The target is a DUF306 domain-containing protein from Vibrio.

Target sequence: MKLSSKAIVTTVTFTAFLAGLAGCASKDKPIQLSELQTPQWHLVELDGKALERPKGKKAPSLHVDEKMTATGLAGCNDYVGEVEIDVDSHEFRITHLNSTMKLCLKNEMALNNTIISTLSEWNRIDIDKDKLTLKGEKHTLVFQAQNK

Starting binder sequence: LSAALRAIAEEYARLAREFAGVDDDPDVVILSRRDYRRMIRALKREIRRRGLEDNARENLYLPFDDDEDEPFRQFGFANNGDGYLRFVPEADLQ

Modelled complex:
Amino acid sequence: MKLSSKAIVTTVTFTAFLAGLAGCASKDKPIQLSELQTPQWHLVELDGKALERPKGKKAPSLHVDEKMTATGLAGCNDYVGEVEIDVDSHEFRITHLNSTMKLCLKNEMALNNTIISTLSEWNRIDIDKDKLTLKGEKHTLVFQAQNK
Amino acid sequence: LSAALRAIAEEYARLAREFAGVDDDPDVVILSRRDYRRMIRALKREIRRRGLEDNARENLYLPFDDDEDEPFRQFGFANNGDGYLRFVPEADLQ
Repeated sequence: MKLSSKAIVTTVTFTAFLAGLAGCASKDKPIQLSELQTPQWHLVELDGKALERPKGKKAPSLHVDEKMTATGLAGCNDYVGEVEIDVDSHEFRITHLNSTMKLCLKNEMALNNTIISTLSEWNRIDIDKDKLTLKGEKHTLVFQAQNK
Repeated sequence: LSAALRAIAEEYARLAREFAGVDDDPDVVILSRRDYRRMIRALKREIRRRGLEDNARENLYLPFDDDEDEPFRQFGFANNGDGYLRFVPEADLQ
């Protein structure tokens, strides 16, 4: 029923052309909540640079459960909050964000604050298999799914 | 980690449990903003008593020096309406 009146002539030319554009726009797929909610996400890049962690320190993390509750490690502190997402416009943030208040070394606290502040503001979200990208106004976070 | 920084981290965890009244969930401590400030002031007094101020200043973030609300913004405590902080009392010094 939606395969309607544009199909006959425009479909042949625009289908091939749109297939090419769809290939170029594969990263604009609608966000599938199951892809977001299944993995434990671990931060691997911050602002285009590979994240390096001291020996024995865990990478920052994010998990979104079935109730849209976010949990994770920011830097030295754990956090919890509620996910707001628009799967069609690719917008993501965490609201009602609370964290632990562990005593942190200064470098760990700088990372911690960057993660918390970015997650609490609107981000453009992109998910490509096992890679999650959150692009905020000031920072870009790239996560990778654990176990993949 | 130096022995000085480890001693400060241990005192931080001890004070957190003392201010929270110890019988709560051992993994989570619940304090008001006011009680957390009192705890940090107590930690700073103990740091000074032990002569560890330079170690703390050079290596640790200790809130409330210049901006009473800075820790709450840095820890992502949006206005949640109840004014309580929930935290694990361990120091994360590795």

All structures and effects described here are predicted by models, and none has been checked by experiment.

The first step is N59W, in the binder's third helix, where Asn59 forms a backbone-to-backbone hydrogen bond with target Lys106. The mutation is predicted to weaken binding, so the starting design remains the parent. Trp59 cannot be placed reliably, which leaves the structural cause open.

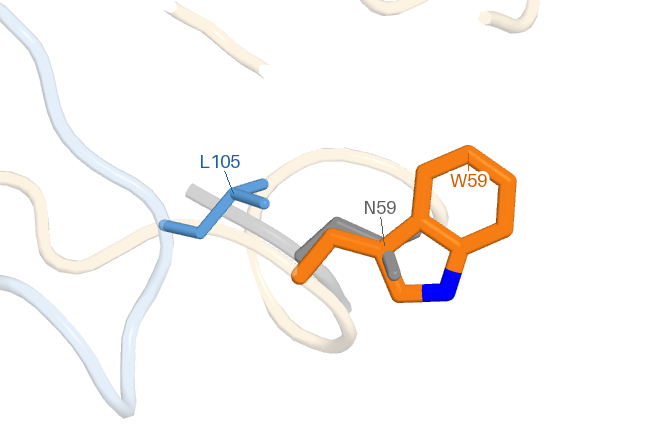
N59W beside target Leu105, with the old side chain in gray, the new one in orange and the target in blue. Throughout, dashed lines are the polar contacts of just the one model drawn; some don't hold up in repeat predictions, and the text doesn't count them.

F75P replaces a phenylalanine in the binder's fifth helix that rests against target Met101 and Met109. Predicted affinity increases, and this variant becomes the parent. Pro75 has no consistent target contact, but binder Glu90 gains a backbone-to-backbone hydrogen bond with target Leu103, and binder Ala91 settles against the same leucine. The benefit may therefore be indirect, through better seating of the binder's C-terminal loop.

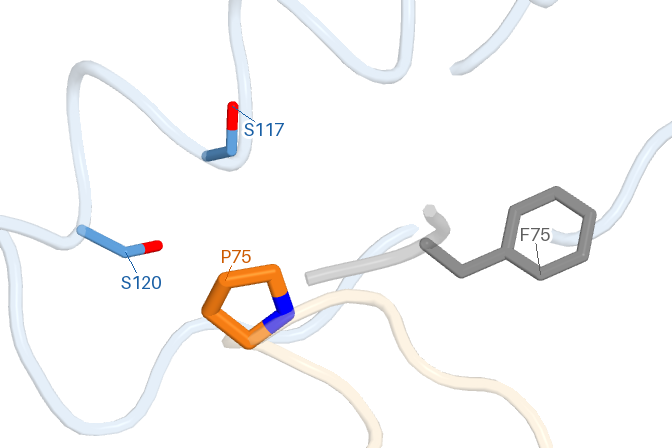
F75P with target Ser117 and Ser120, the old binder overlaid on the new pose.

Y61V changes a binder loop tyrosine that lies against target Lys106 and Met109. Predicted affinity decreases, and the parent is kept. Val61 reaches both of these residues, and binder Val88 adds contact with target Lys102. A short, branched side chain may cover this patch less well than the aromatic ring.

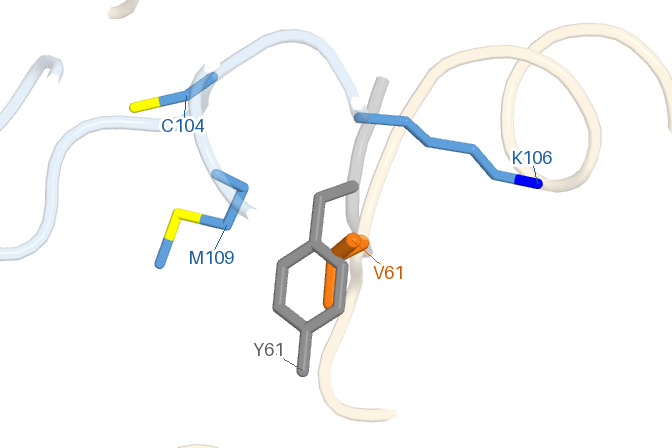
Y61V with target Cys104, Lys106 and Met109.

In the same binder loop, L60F replaces a leucine that touches target Leu103. This step is predicted to weaken binding and is set aside. Phe60 spreads across target Leu103, Cys104 and Leu105, while binder Tyr61 picks up target Ala110. The wider contact does not explain the decline, though the ring may be awkward for the loop to accommodate.

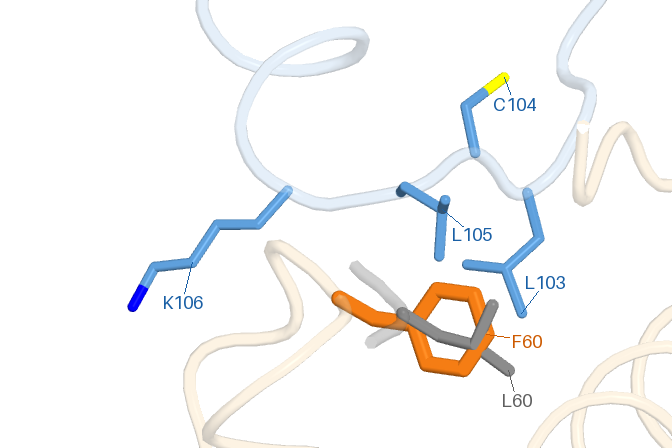
L60F with target Leu103, Cys104, Leu105 and Lys106.

G76K puts a long, charged side chain into the binder's fifth helix, where Gly76 only grazes target Leu97. Binding is predicted to weaken, so the glycine stays. Lys76 finds no lasting partner on the target. The position may favor glycine's small size or backbone freedom.

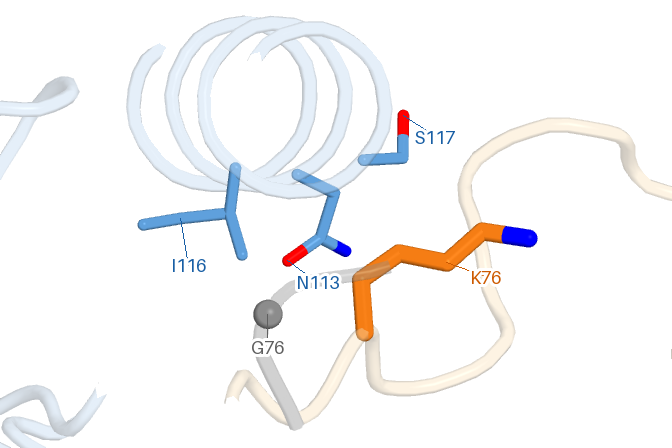
G76K with target Asn113, Ile116 and Ser117, the old binder overlaid on the new pose.

P71Y alters the binder's fourth helix at a proline with no consistent target contact. The mutation is predicted to strengthen binding and joins F75P in the parent. Tyr71 makes no stable contact here either, but binder Leu62 now meets target Leu103. Replacing a proline frees the backbone, which may let the neighboring loop sit better.

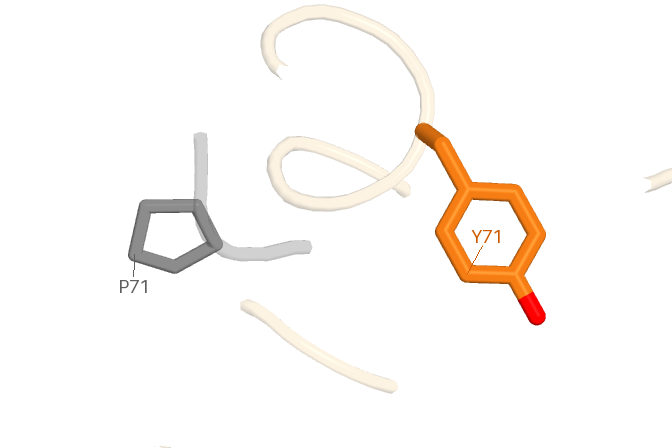
P71Y, the old binder overlaid on the new pose, with no target residue near enough to draw.

Y61V is now made in this parent, where binder Tyr61 touches target Met109 and shares a backbone hydrogen bond with target Cys104. Predicted affinity decreases, and the tyrosine is retained. Val61 contacts target Lys106 and Met109 but lacks the hydrogen bond. Elsewhere, binder Leu60 meets target Leu105, binder Gln74 hydrogen-bonds to target Asn113, and binder Pro75 reaches target Ser117. These additions apparently cannot make up for the tyrosine.

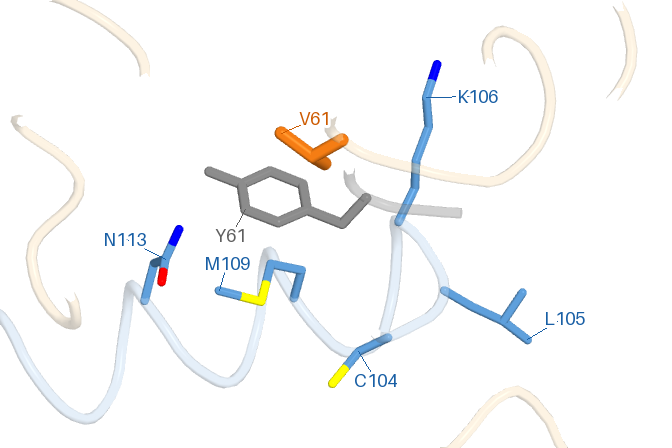
Y61V with target Cys104, Leu105, Lys106, Met109 and Asn113.

E58W, in the binder's third helix, replaces a glutamate in marginal contact with target Lys106. Predicted affinity decreases sharply, and the mutation is dropped. Trp58 also just brushes that lysine, but the binder shifts and its Glu90 loses the backbone hydrogen bond to target Leu103. Added bulk, or the loss of a negative charge near the lysine, may unsettle the whole arrangement.

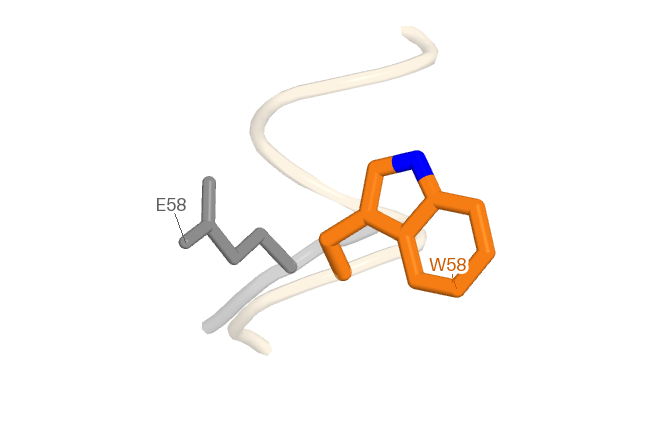
E58W, with no target residue near enough to draw.

N80A shortens a binder loop asparagine that lightly touches target Asn98. This step is predicted to strengthen binding, and the parent now carries F75P, P71Y and N80A. Ala80 has no regular target contact, yet binder Pro75 comes to rest on target Leu97 and Asn98, and the backbone of binder Gly76 hydrogen-bonds to target Ser99. Binder Tyr12 gives up its contact with target Lys102. The smaller side chain plausibly lets the fifth helix approach the target loop.

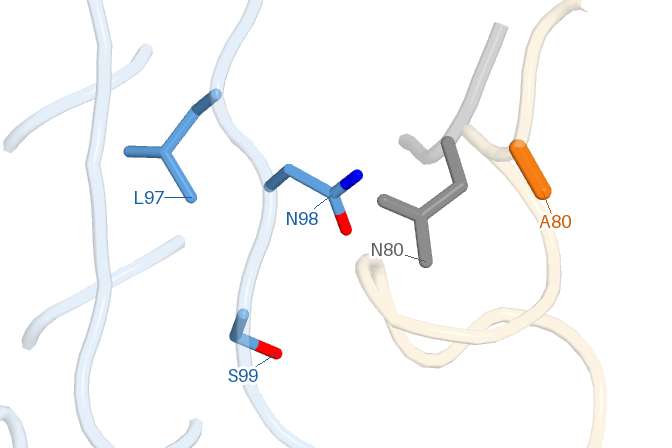
N80A with target Leu97, Asn98 and Ser99.

G76A adds a methyl group to binder Gly76, whose backbone now bonds to target Ser99. Predicted affinity decreases, leaving the parent as it is. Ala76 touches target Met101, but the hydrogen bond disappears, as do the contacts of binder Pro75 with target Leu97 and Asn98. Together with G76K, this suggests that even a small side chain disturbs the fit here.

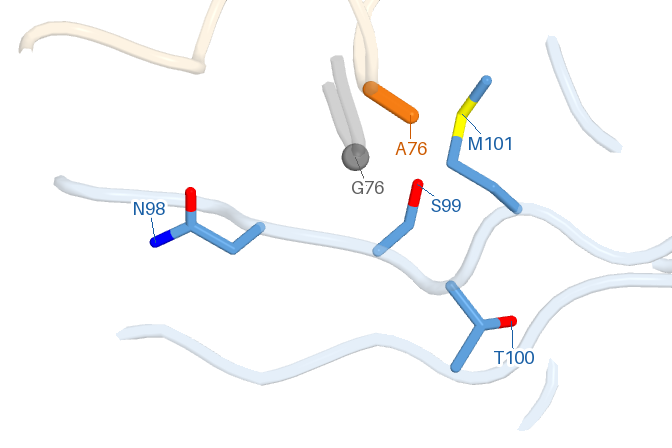
G76A with target Asn98, Ser99, Thr100 and Met101.

F77V changes the next residue of the binder's fifth helix, a phenylalanine leaning on target Met101. Predicted affinity is essentially unchanged, and the parent keeps Phe77. Val77 maintains the methionine contact, so a smaller hydrophobic group seems sufficient.

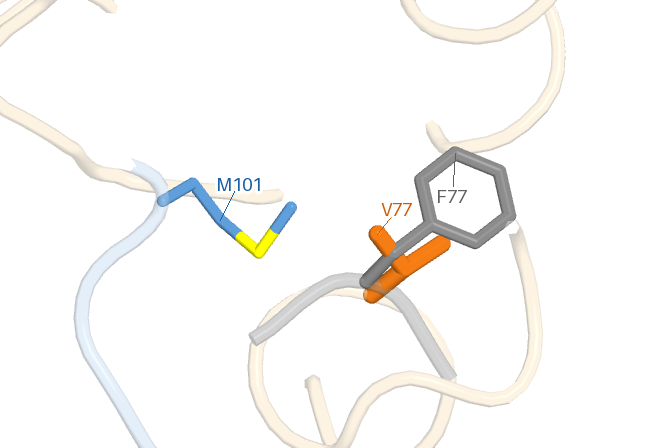
F77V with target Met101.

L62Q places a polar amide in the binder loop where Leu62 meets target Leu103. The mutation is predicted to weaken binding greatly and is not kept. Gln62 holds no consistent contact, binder Gln74 leaves target Met101, and binder Pro75 leaves target Leu97 and Asn98. Binder Gly76 gains a backbone-to-backbone bond with target Ser99, and binder Leu85 and Val88 reach target Met101 and Thr100, respectively. The hydrophobic pairing of the two leucines probably provides an anchor that these contacts cannot replace.

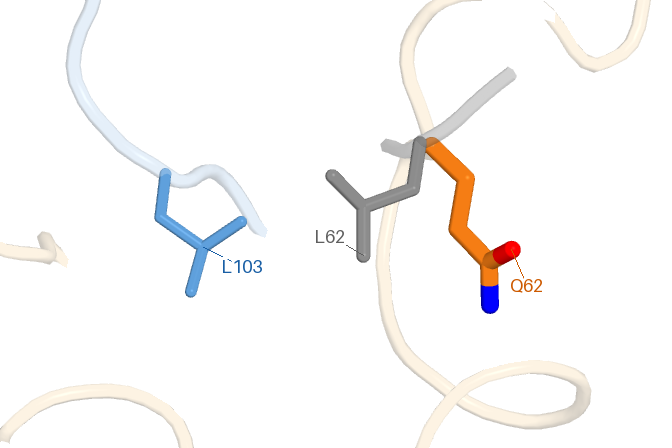
L62Q with target Leu103.

Y61A removes the ring of binder Tyr61, a residue that contacts target Met109 and bonds through its backbone to target Cys104. Predicted affinity decreases steeply, and the parent stands. Ala61 preserves both interactions, while binder Glu90 loses contact with target Lys102. The backbone bond alone thus seems insufficient, and the size of the side chain probably matters.

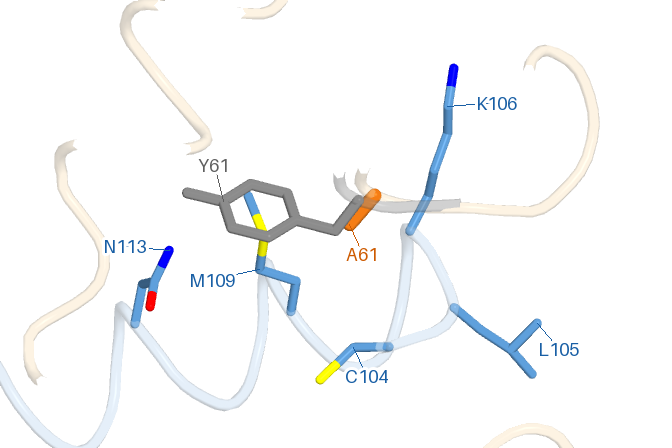
Y61A with target Cys104, Leu105, Lys106, Met109 and Asn113.

E70Q neutralizes a glutamate in the binder's fourth helix that only skims target Asn113. Binding is predicted to weaken markedly, so Glu70 stays. Gln70 has no stable target contact. Binder Pro75 separates from target Leu97 and Asn98, and binder Gly76 loses its bond to target Ser99, although binder Tyr12 regains target Lys102. The charge may help position the fifth helix, but the contacts do not show how.

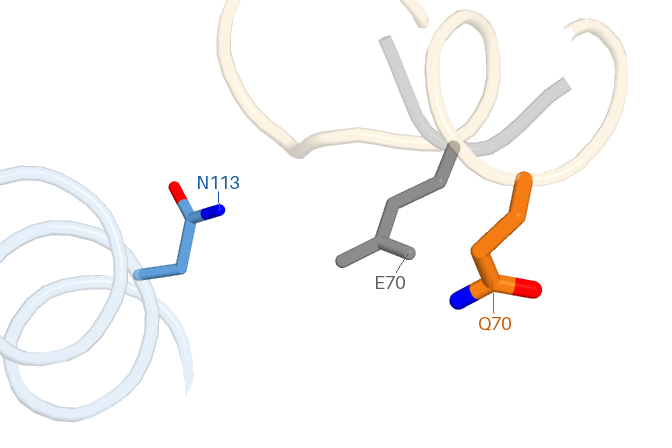
E70Q with target Asn113.

Y61L puts an aliphatic side chain in place of binder Tyr61, which touches target Met109 and pairs with the backbone of target Cys104. The predicted decrease in affinity is large, and the mutation is discarded. Leu61 keeps the methionine contact but not the hydrogen bond. Binder Leu60 gains target Leu105, while binder Leu93 loses target Leu103. Since valine, alanine and leucine all fall short, the position likely needs tyrosine's shape or hydroxyl as well as hydrophobicity.

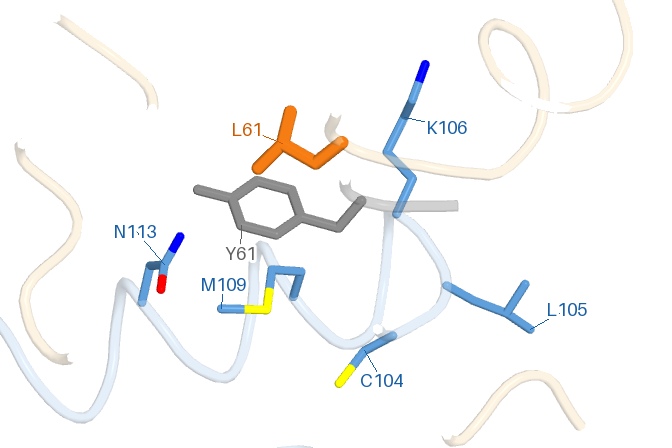
Y61L with target Cys104, Leu105, Lys106, Met109 and Asn113.

The best design of the series combines P71Y, F75P and N80A. Its predicted affinity is far higher than that of the start, and its interface is modelled with confidence.

Final binder sequence: LSAALRAIAEEYARLAREFAGVDDDPDVVILSRRDYRRMIRALKREIRRRGLEDNARENLYLPFDDDEDEYFRQPGFANAGDGYLRFVPEADLQ

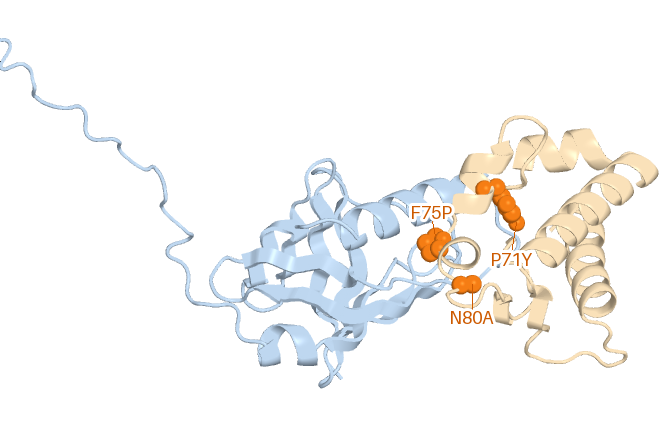
The final complex, with the target in pale blue, the binder in pale orange and the side chains that differ from the start as orange spheres.

The predictions favor a binder that follows the target loop from Leu97 to Lys106, hydrogen-bonding along it and covering its hydrophobic side chains. Binder Asn59 pairs backbone to backbone with target Lys106, binder Tyr61 with target Cys104, and binder Glu90 and Asp92 with target Leu103. Asp92 also forms a salt bridge with target Lys57. Target Met101 is surrounded by binder Tyr36, Tyr71, Gln74, Phe77 and Phe87, and target Leu103 by binder Tyr12, Leu62, Ala91 and Leu93. Many of these positions are never varied, so their roles rest on the modelled structure alone.

Among the binder positions tested, the predictions favor tyrosine at 61, a hydrophobic leucine at 62, glycine at 76, and glutamate at 58 and 70 despite their faint contacts. Tyr71, Pro75 and a small Ala80 seem to help mainly by letting other residues settle, while position 77 accepts either phenylalanine or valine. The changes to avoid are bulky aromatics at 58 to 60, smaller aliphatic residues at 61, a polar replacement at 62, neutralizing 70, and adding a side chain at 76. Extra contacts alone are a poor guide, since several variants gain them while predicted affinity decreases.